A binder at this site must satisfy two kinds of chemistry at once: aromatic rings that favor nonpolar cover, and acidic side chains and a strand edge that need hydrogen-bond partners. The target is the MATH domain of the Plasmodium falciparum MATH and LRR domain-containing protein PFE0570w.

Target sequence: NGKIELYIPNFWRSIKSVNEIKSLTGNYYDFYYKVLVHPRGNSNDDNYMSAYLEVIKQDFYPSEWVFPNVHFQLTVHNFKNRKNSISSASCWSFTNNSLSRGWQKMISHSKINKVSGFLDESGGLLIKGKV

Starting 88-residue minibinder: MRVVLIEVETASGVVYRLRAGRRKRRAVRRLLRRLRRSGEPFSVRLFYRDPETGELVPSPIIYRFRNDLAEFRRYLRLLERRGANLLS

Predicted complex (target, then binder):
């Protein structure tokens, strides 16, 4: 119940018009979150897709709070062989001043194709989050 | 899933607990009076009941207040709106 998915249909077409893509909101008790990707990468790193876990603050949150030592994992799914999926894991304390954490170089654009298995038959990419 | 218990801990280590129930307005008023008198910062944790085991499970999130009771009252009111059923 700390799991979330983001599917980007027709990846290479979809990313031409947007700088970021977010999943639907997931939750774990009073912790609400999304997977956030920059498919074309951060400003100076155009060869990678970046991916982050982002806290979605709720209206009842006060100005000071902490979700300490959150262990989370993001996985770019490989449709041909799950063993080839790319996973990155970290531990991070989220606060009002630190709402996202992840990897600027989550997966190289050179791997985002059907031959390598990171796109499905429709050209879609799947990234999974686990908290 | 709904909040069944709110635990408040002052900076000096005094712990107060607010349970879900119909008499919660008096308990909240009494707690606010005590927090106002101490003037110290306090932290809040929310507890949920696990639907499978029935056990109380603390949320890992820690909410912190510098003894801004208006902010704390707003926090409690917004939790109530989300069906916490603890305060009114």
């Amino acid at each position: 119940n700390g799991k979330i998915e983001l599917y980007i249909p027709n990846f290479w077409r979809s990313i031409k018009s947007v700088n970021e893509i977010k999943s639907l909101t997931g939750n774990y008790y009073d912790f609400y979150y999304k997977v956030l990707v920059h498919p074309r990468g951060n400003s100076n790193d155009d060869n990678y897709m970046s991916a982050y876990l982002e806290v979605i603050k709720q209206d009842f949150y006060p100005s000071e709070w902490v979700f300490p030592n959150v262990h989370f994992q993001l996985t770019v799914h490989n449709f041909k062989n799950r063993k080839n999926s790319i996973s990155s894991a970290s531990c991070w304390s989220f606060t009002n001043n630190s709402l996202s954490r992840g990897w600027q170089k989550m997966i190289s654009h050179s791997k985002i194709n059907k031959v390598s298995g990171f796109l499905d038959e429709s050209g879609g990419l799947l990234i999974k989050g686990k908290v | 899933m709904r909040v069944v218990l709110i635990e408040v801990e002052t900076a000096s280590g005094v712990v107060y607990r607010l349970r879900a129930g119909r008499r919660k307005r008096r308990a909240v008023r009494r707690l606010l009076r005590r927090l106002r008198r101490s003037g110290e910062p306090f932290s809040v944790r929310l507890f949920y009941r696990d639907p499978e085991t029935g056990e109380l499970v603390p949320s890992p999130i820690i909410y912190r207040f510098r003894n801004d009771l208006a902010e704390f009252r707003r926090y409690l009111r917004l939790l109530e709106r989300r069906g916490a059923n603890l305060l009114s």

All structures and outcomes here are computed predictions, and real binding may differ.

Initially, binder I62 and R64 pair backbone to backbone with target V66 and E64. Binder S59 and Y63 hydrogen-bond to target D30, while a binder helix covers target F60 and P62. Each trial is compared with the reference, the best design so far.

## Trial 1

Is the I61H variant expected to bind more tightly than the starting design?

Prediction: No; binding is far weaker. In the binder loop before the pairing strand, isoleucine rests against target D30, F31, W65 and F67. Histidine adds a hydrogen bond to D30 but loses W65, and binder P60 leaves target F67. A polar ring may fit poorly among these aromatics.

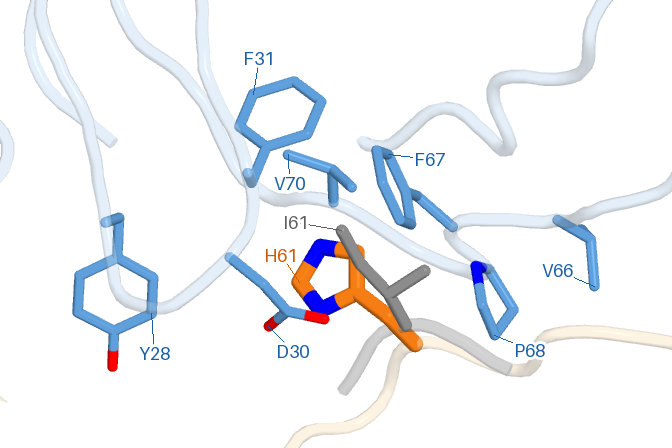
I61H near target D30, F31 and F67, with the old side chain gray, the new one orange and target residues blue. Each close-up shows one of several predicted models, with close polar atoms joined by dashes; the description keeps to bonds found in a majority of the models.

## Trial 2

Do I62F, R64Y, F65W and R82L make the modelled binder less effective?

Prediction: Yes, less effective. The binder shifts, and its strand positions 62 and 64 lose their backbone bonds to target V66 and E64, although W65 on the binder now hydrogen-bonds to that glutamate. In the helix, L82 gives up arginine's bonds to target Y32, Q58 and D59. The lost pairing may matter, but no change is tested separately.

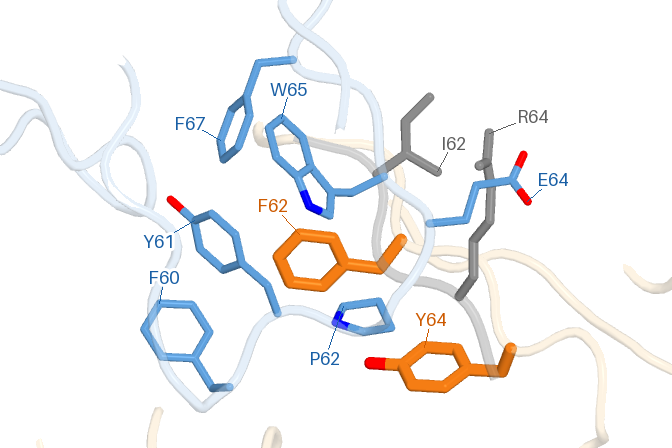
I62F and R64Y near target F60, P62 and W65, with the old binder laid onto the new pose.

## Trial 3

What is the verdict on E7R, Y48R and Y75F: a help, a hindrance, or neither?

Prediction: A slight help, and all three enter the reference. Binder strand residue R48 hydrogen-bonds to target Y29 but no longer touches D30. Helix residue F75 covers target F60 and P62 as tyrosine does, suggesting the hydroxyl is dispensable. Binder R7 makes no lasting contact, and the source of the gain is unclear.

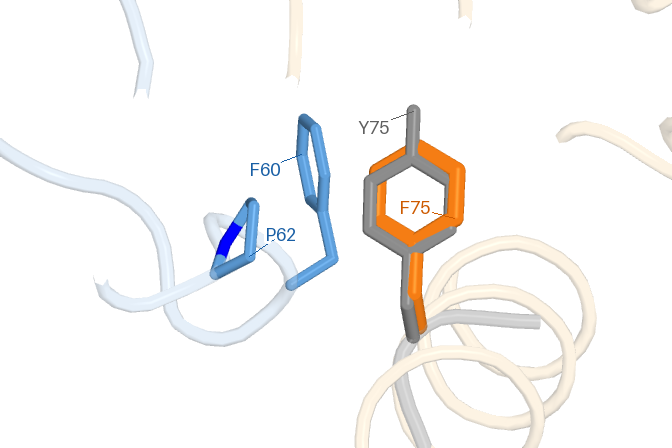
Y75F beside target F60 and P62.

## Trial 4

True or false: a variant with R48F, P60W, E71V and R74A is expected to bind about as well as the reference?

Prediction: True, about equally, so the reference stays. The loop tryptophan reaches more of the target, including F31, P68, V70 and V131. Meanwhile, binder positions 48, 71 and 74 lose their hydrogen bonds to target Y29, S63 and D59. Gains and losses may cancel.

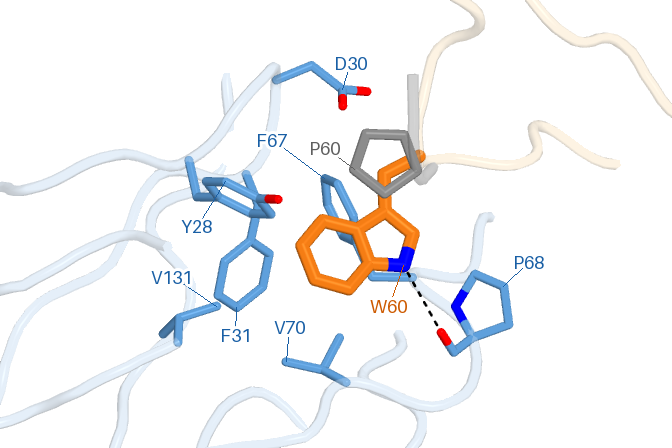
P60W among target Y28, F31, F67, P68, V70 and V131.

## Trial 5

Is computed binding better after R48F, S59Q and R64F, or not?

Prediction: It is far worse. In the reference, binder R48 bonds to target Y29, binder S59 grazes target Y29 and D30, and binder R64 pairs with target E64. The variant cannot be placed reliably, so its contacts offer no explanation.

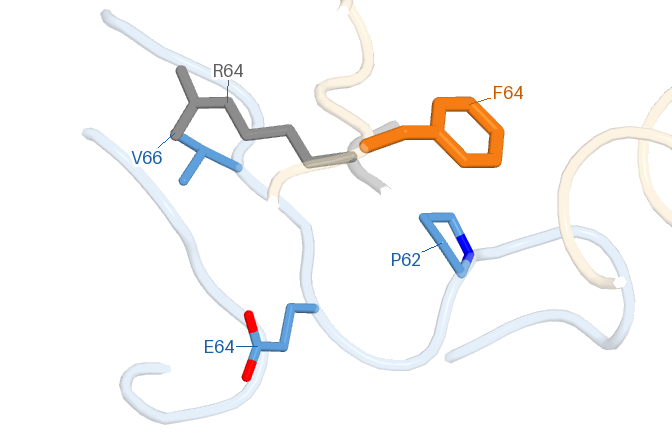
R64F near target P62, E64 and V66.

## Trial 6

With M1A, I61K, R64V and R74N, is the binder expected to hold more tightly?

Prediction: No; binding is far weaker. No dependable arrangement emerges. Lysine puts a charge where binder I61 meets several target aromatics, which could be costly. However, the other changes also alter residues touching target Y29, E64 and D59.

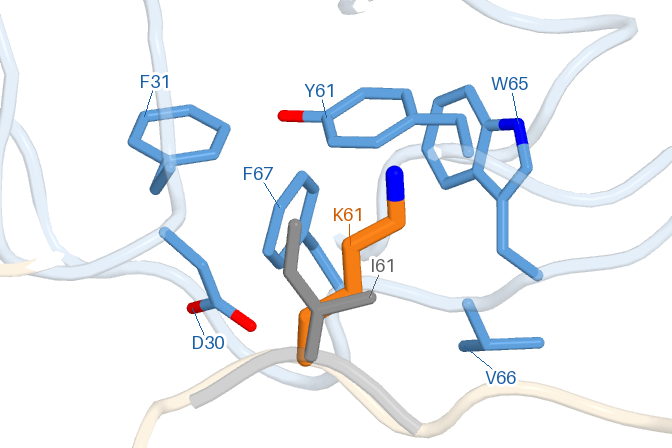
I61K near target D30, F31, W65 and F67.

## Trial 7

Do R48F, S59V, I61K and E71I render the modelled binder less effective?

Prediction: Yes, much less effective. Its placement is again uncertain. Besides the lysine beside target aromatics, a possible cost is isoleucine at helix position 71, whose side chain cannot reproduce glutamate's hydrogen bonds to target S63.

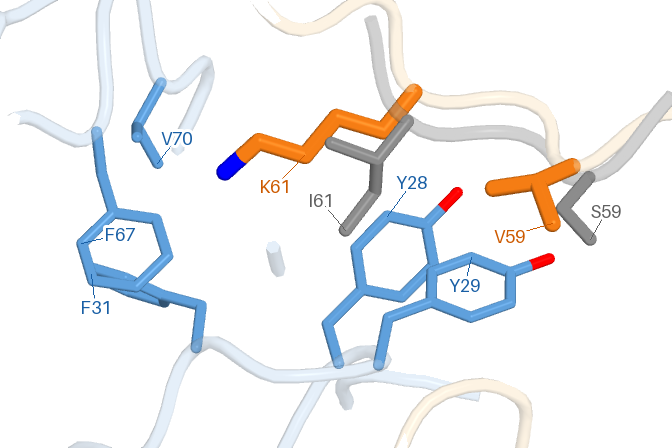
I61K and S59V near target Y29, F31 and F67, with the old binder laid onto the new pose.

## Trial 8

Do S43E, R48F, R64F and S88D help, hinder, or do neither?

Prediction: They help slightly, and all four are carried forward. Binder F64 keeps the backbone bond to target E64 and spreads its ring over target W65 and V66. Binder F48 lies against target Y29 and D30, and binder S59 regains its starting bond to D30. Neither new acidic residue makes steady contact.

Added nonpolar contact plausibly helps. Both phenylalanines also appear in trial 5, which casts suspicion on S59Q there.

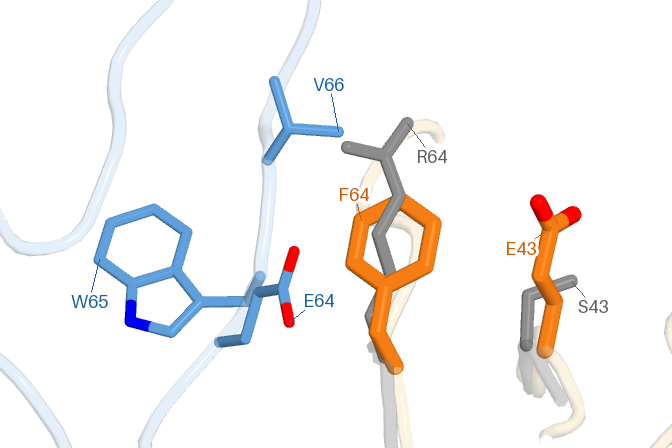
R64F and S43E, with target E64, W65 and V66.

## Trial 9

True or false: L46K, F48Y, P60M and Y63V leave predicted binding about the same?

Prediction: False; the variant binds far worse. It has no trustworthy placement. In the reference, binder Y63 bonds to target D30 while touching target F60, Y61, P62 and W65. Valine has neither the hydroxyl nor the reach, a likely loss, though the other changes may contribute.

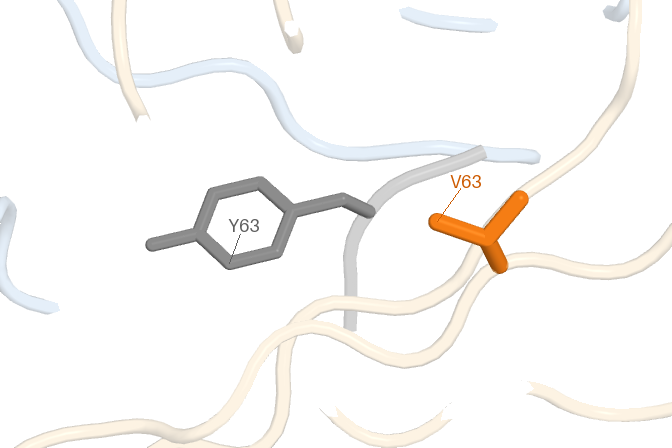
Y63V, with the old binder laid onto the new pose and no target residue close enough to draw.

## Trial 10

Does computed binding improve after E71W, or not?

Prediction: It does not; it is worse. Tryptophan at this helix position touches target Y61 and P62 but forfeits glutamate's hydrogen bonds to the backbone and side chain of target S63. Those bonds appear more valuable than a larger nonpolar surface.

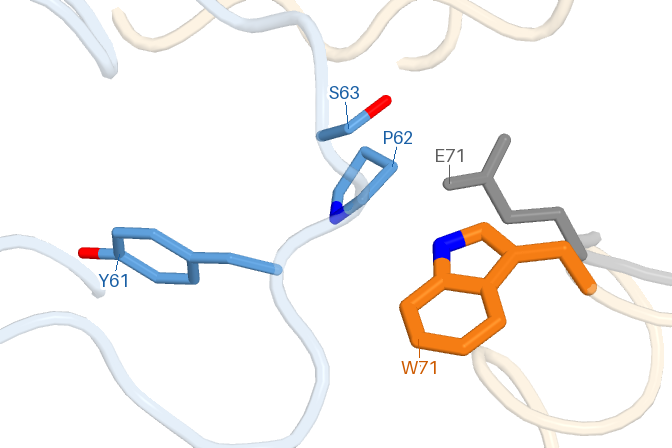
E71W beside target Y61, P62 and S63.

## Trial 11

Are L46I, I61V, I62V and L78E expected to tighten binding?

Prediction: No; binding is far weaker. Both valines keep their predecessors' target partners, while binder I46 only brushes target D30. On the helix, E78 brings a negative charge close to target D59, and binder R74 loses its bond to that residue. Repulsion is a plausible cause, though it is not isolated.

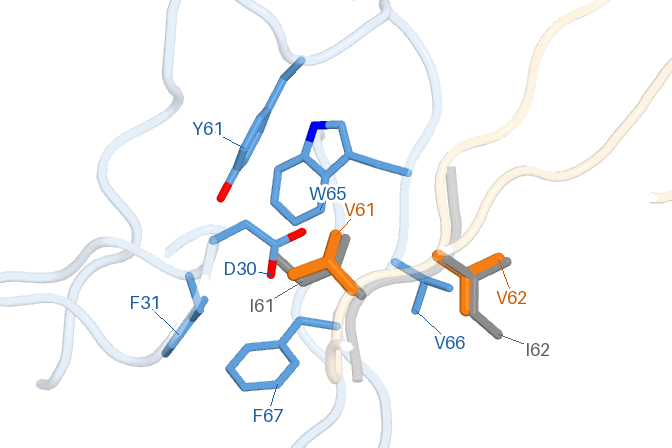
I61V and I62V near target F31, W65, V66 and F67.

## Trial 12

Does S59Q make the modelled binder less effective?

Prediction: Yes, less effective. Serine in this loop hydrogen-bonds to the side chain of target D30, whereas glutamine bonds to its backbone. Binder L46 and F48 lose contact with D30, and binder V57 with target Y29. The longer side chain may crowd its neighbors away.

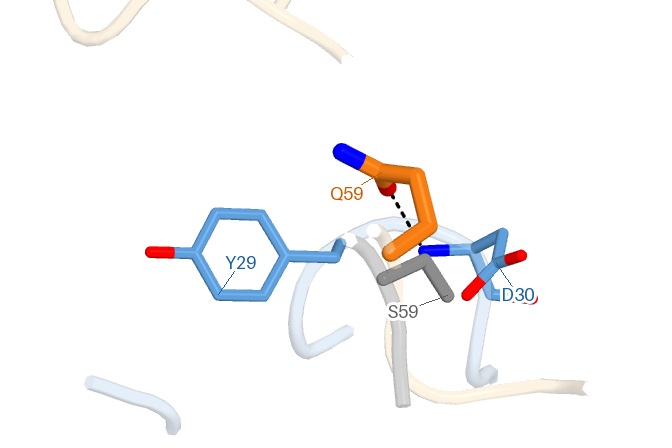
S59Q beside target Y29 and D30.

## Trial 13

Are M1Y, S59N and P60V a help, a hindrance, or neither?

Prediction: A large hindrance. Binder N59 still bonds to target D30, but the same neighboring contacts disappear as with glutamine. Binder V60 keeps target F67 and loses Y28, while the binder's first residue moves from target F60 to Y29. Extra bulk at 59 and the loss of proline's rigidity may both disturb the loop.

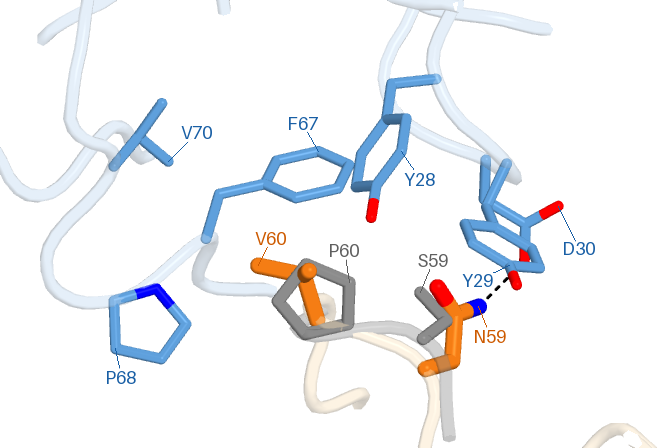
P60V and S59N near target Y28, Y29, D30 and F67.

## Trial 14

True or false: the I61G variant and the reference are expected to bind about equally?

Prediction: False; the variant binds better and becomes the reference. Glycine gives up isoleucine's contacts with target F31, W65 and F67, but its backbone hydrogen-bonds to target D30. Binder I62 also gains contact with target P68. Having no side chain may let the loop settle in a way that histidine, lysine and valine do not favor.

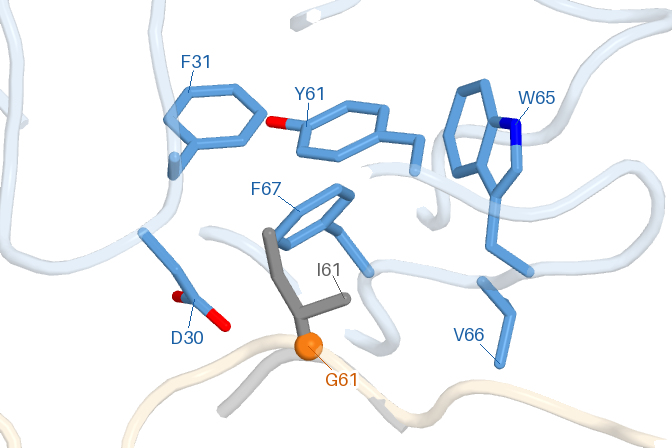
I61G near target D30, F31, W65 and F67.

## What does this target want?

The best design comes from trial 14 and is predicted to bind far better than the start. It carries E7R, S43E, Y48F, I61G, R64F, Y75F and S88D.

Final sequence: MRVVLIRVETASGVVYRLRAGRRKRRAVRRLLRRLRRSGEPFEVRLFFRDPETGELVPSPGIYFFRNDLAEFRRFLRLLERRGANLLD

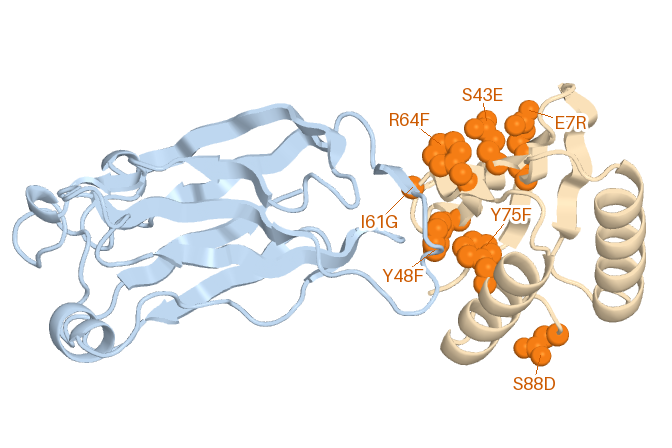
The final complex, with the target pale blue, the binder pale orange and side chains that differ from the start as orange spheres.

The predictions favor a binder strand whose positions 62 and 64 pair with target V66 and E64, with tyrosine at 63 bridging target D30 and the nearby aromatics. Phenylalanine suits binder positions 48 and 64, though the evidence comes from grouped changes. In the binder loop, they favor a small hydrogen-bonding serine at 59, proline at 60 and glycine at 61.

On the binder helix, they favor nonpolar F75, L78 and L79 around target F60, glutamate at 71 for target S63, and arginines at 74 and 82 near target D59. They disfavor histidine at binder position 61, glutamine at 59 and tryptophan at 71. With less certainty, they also argue against lysine at 61, an acid at 78, a small residue at 63 and changes that break the strand pairing.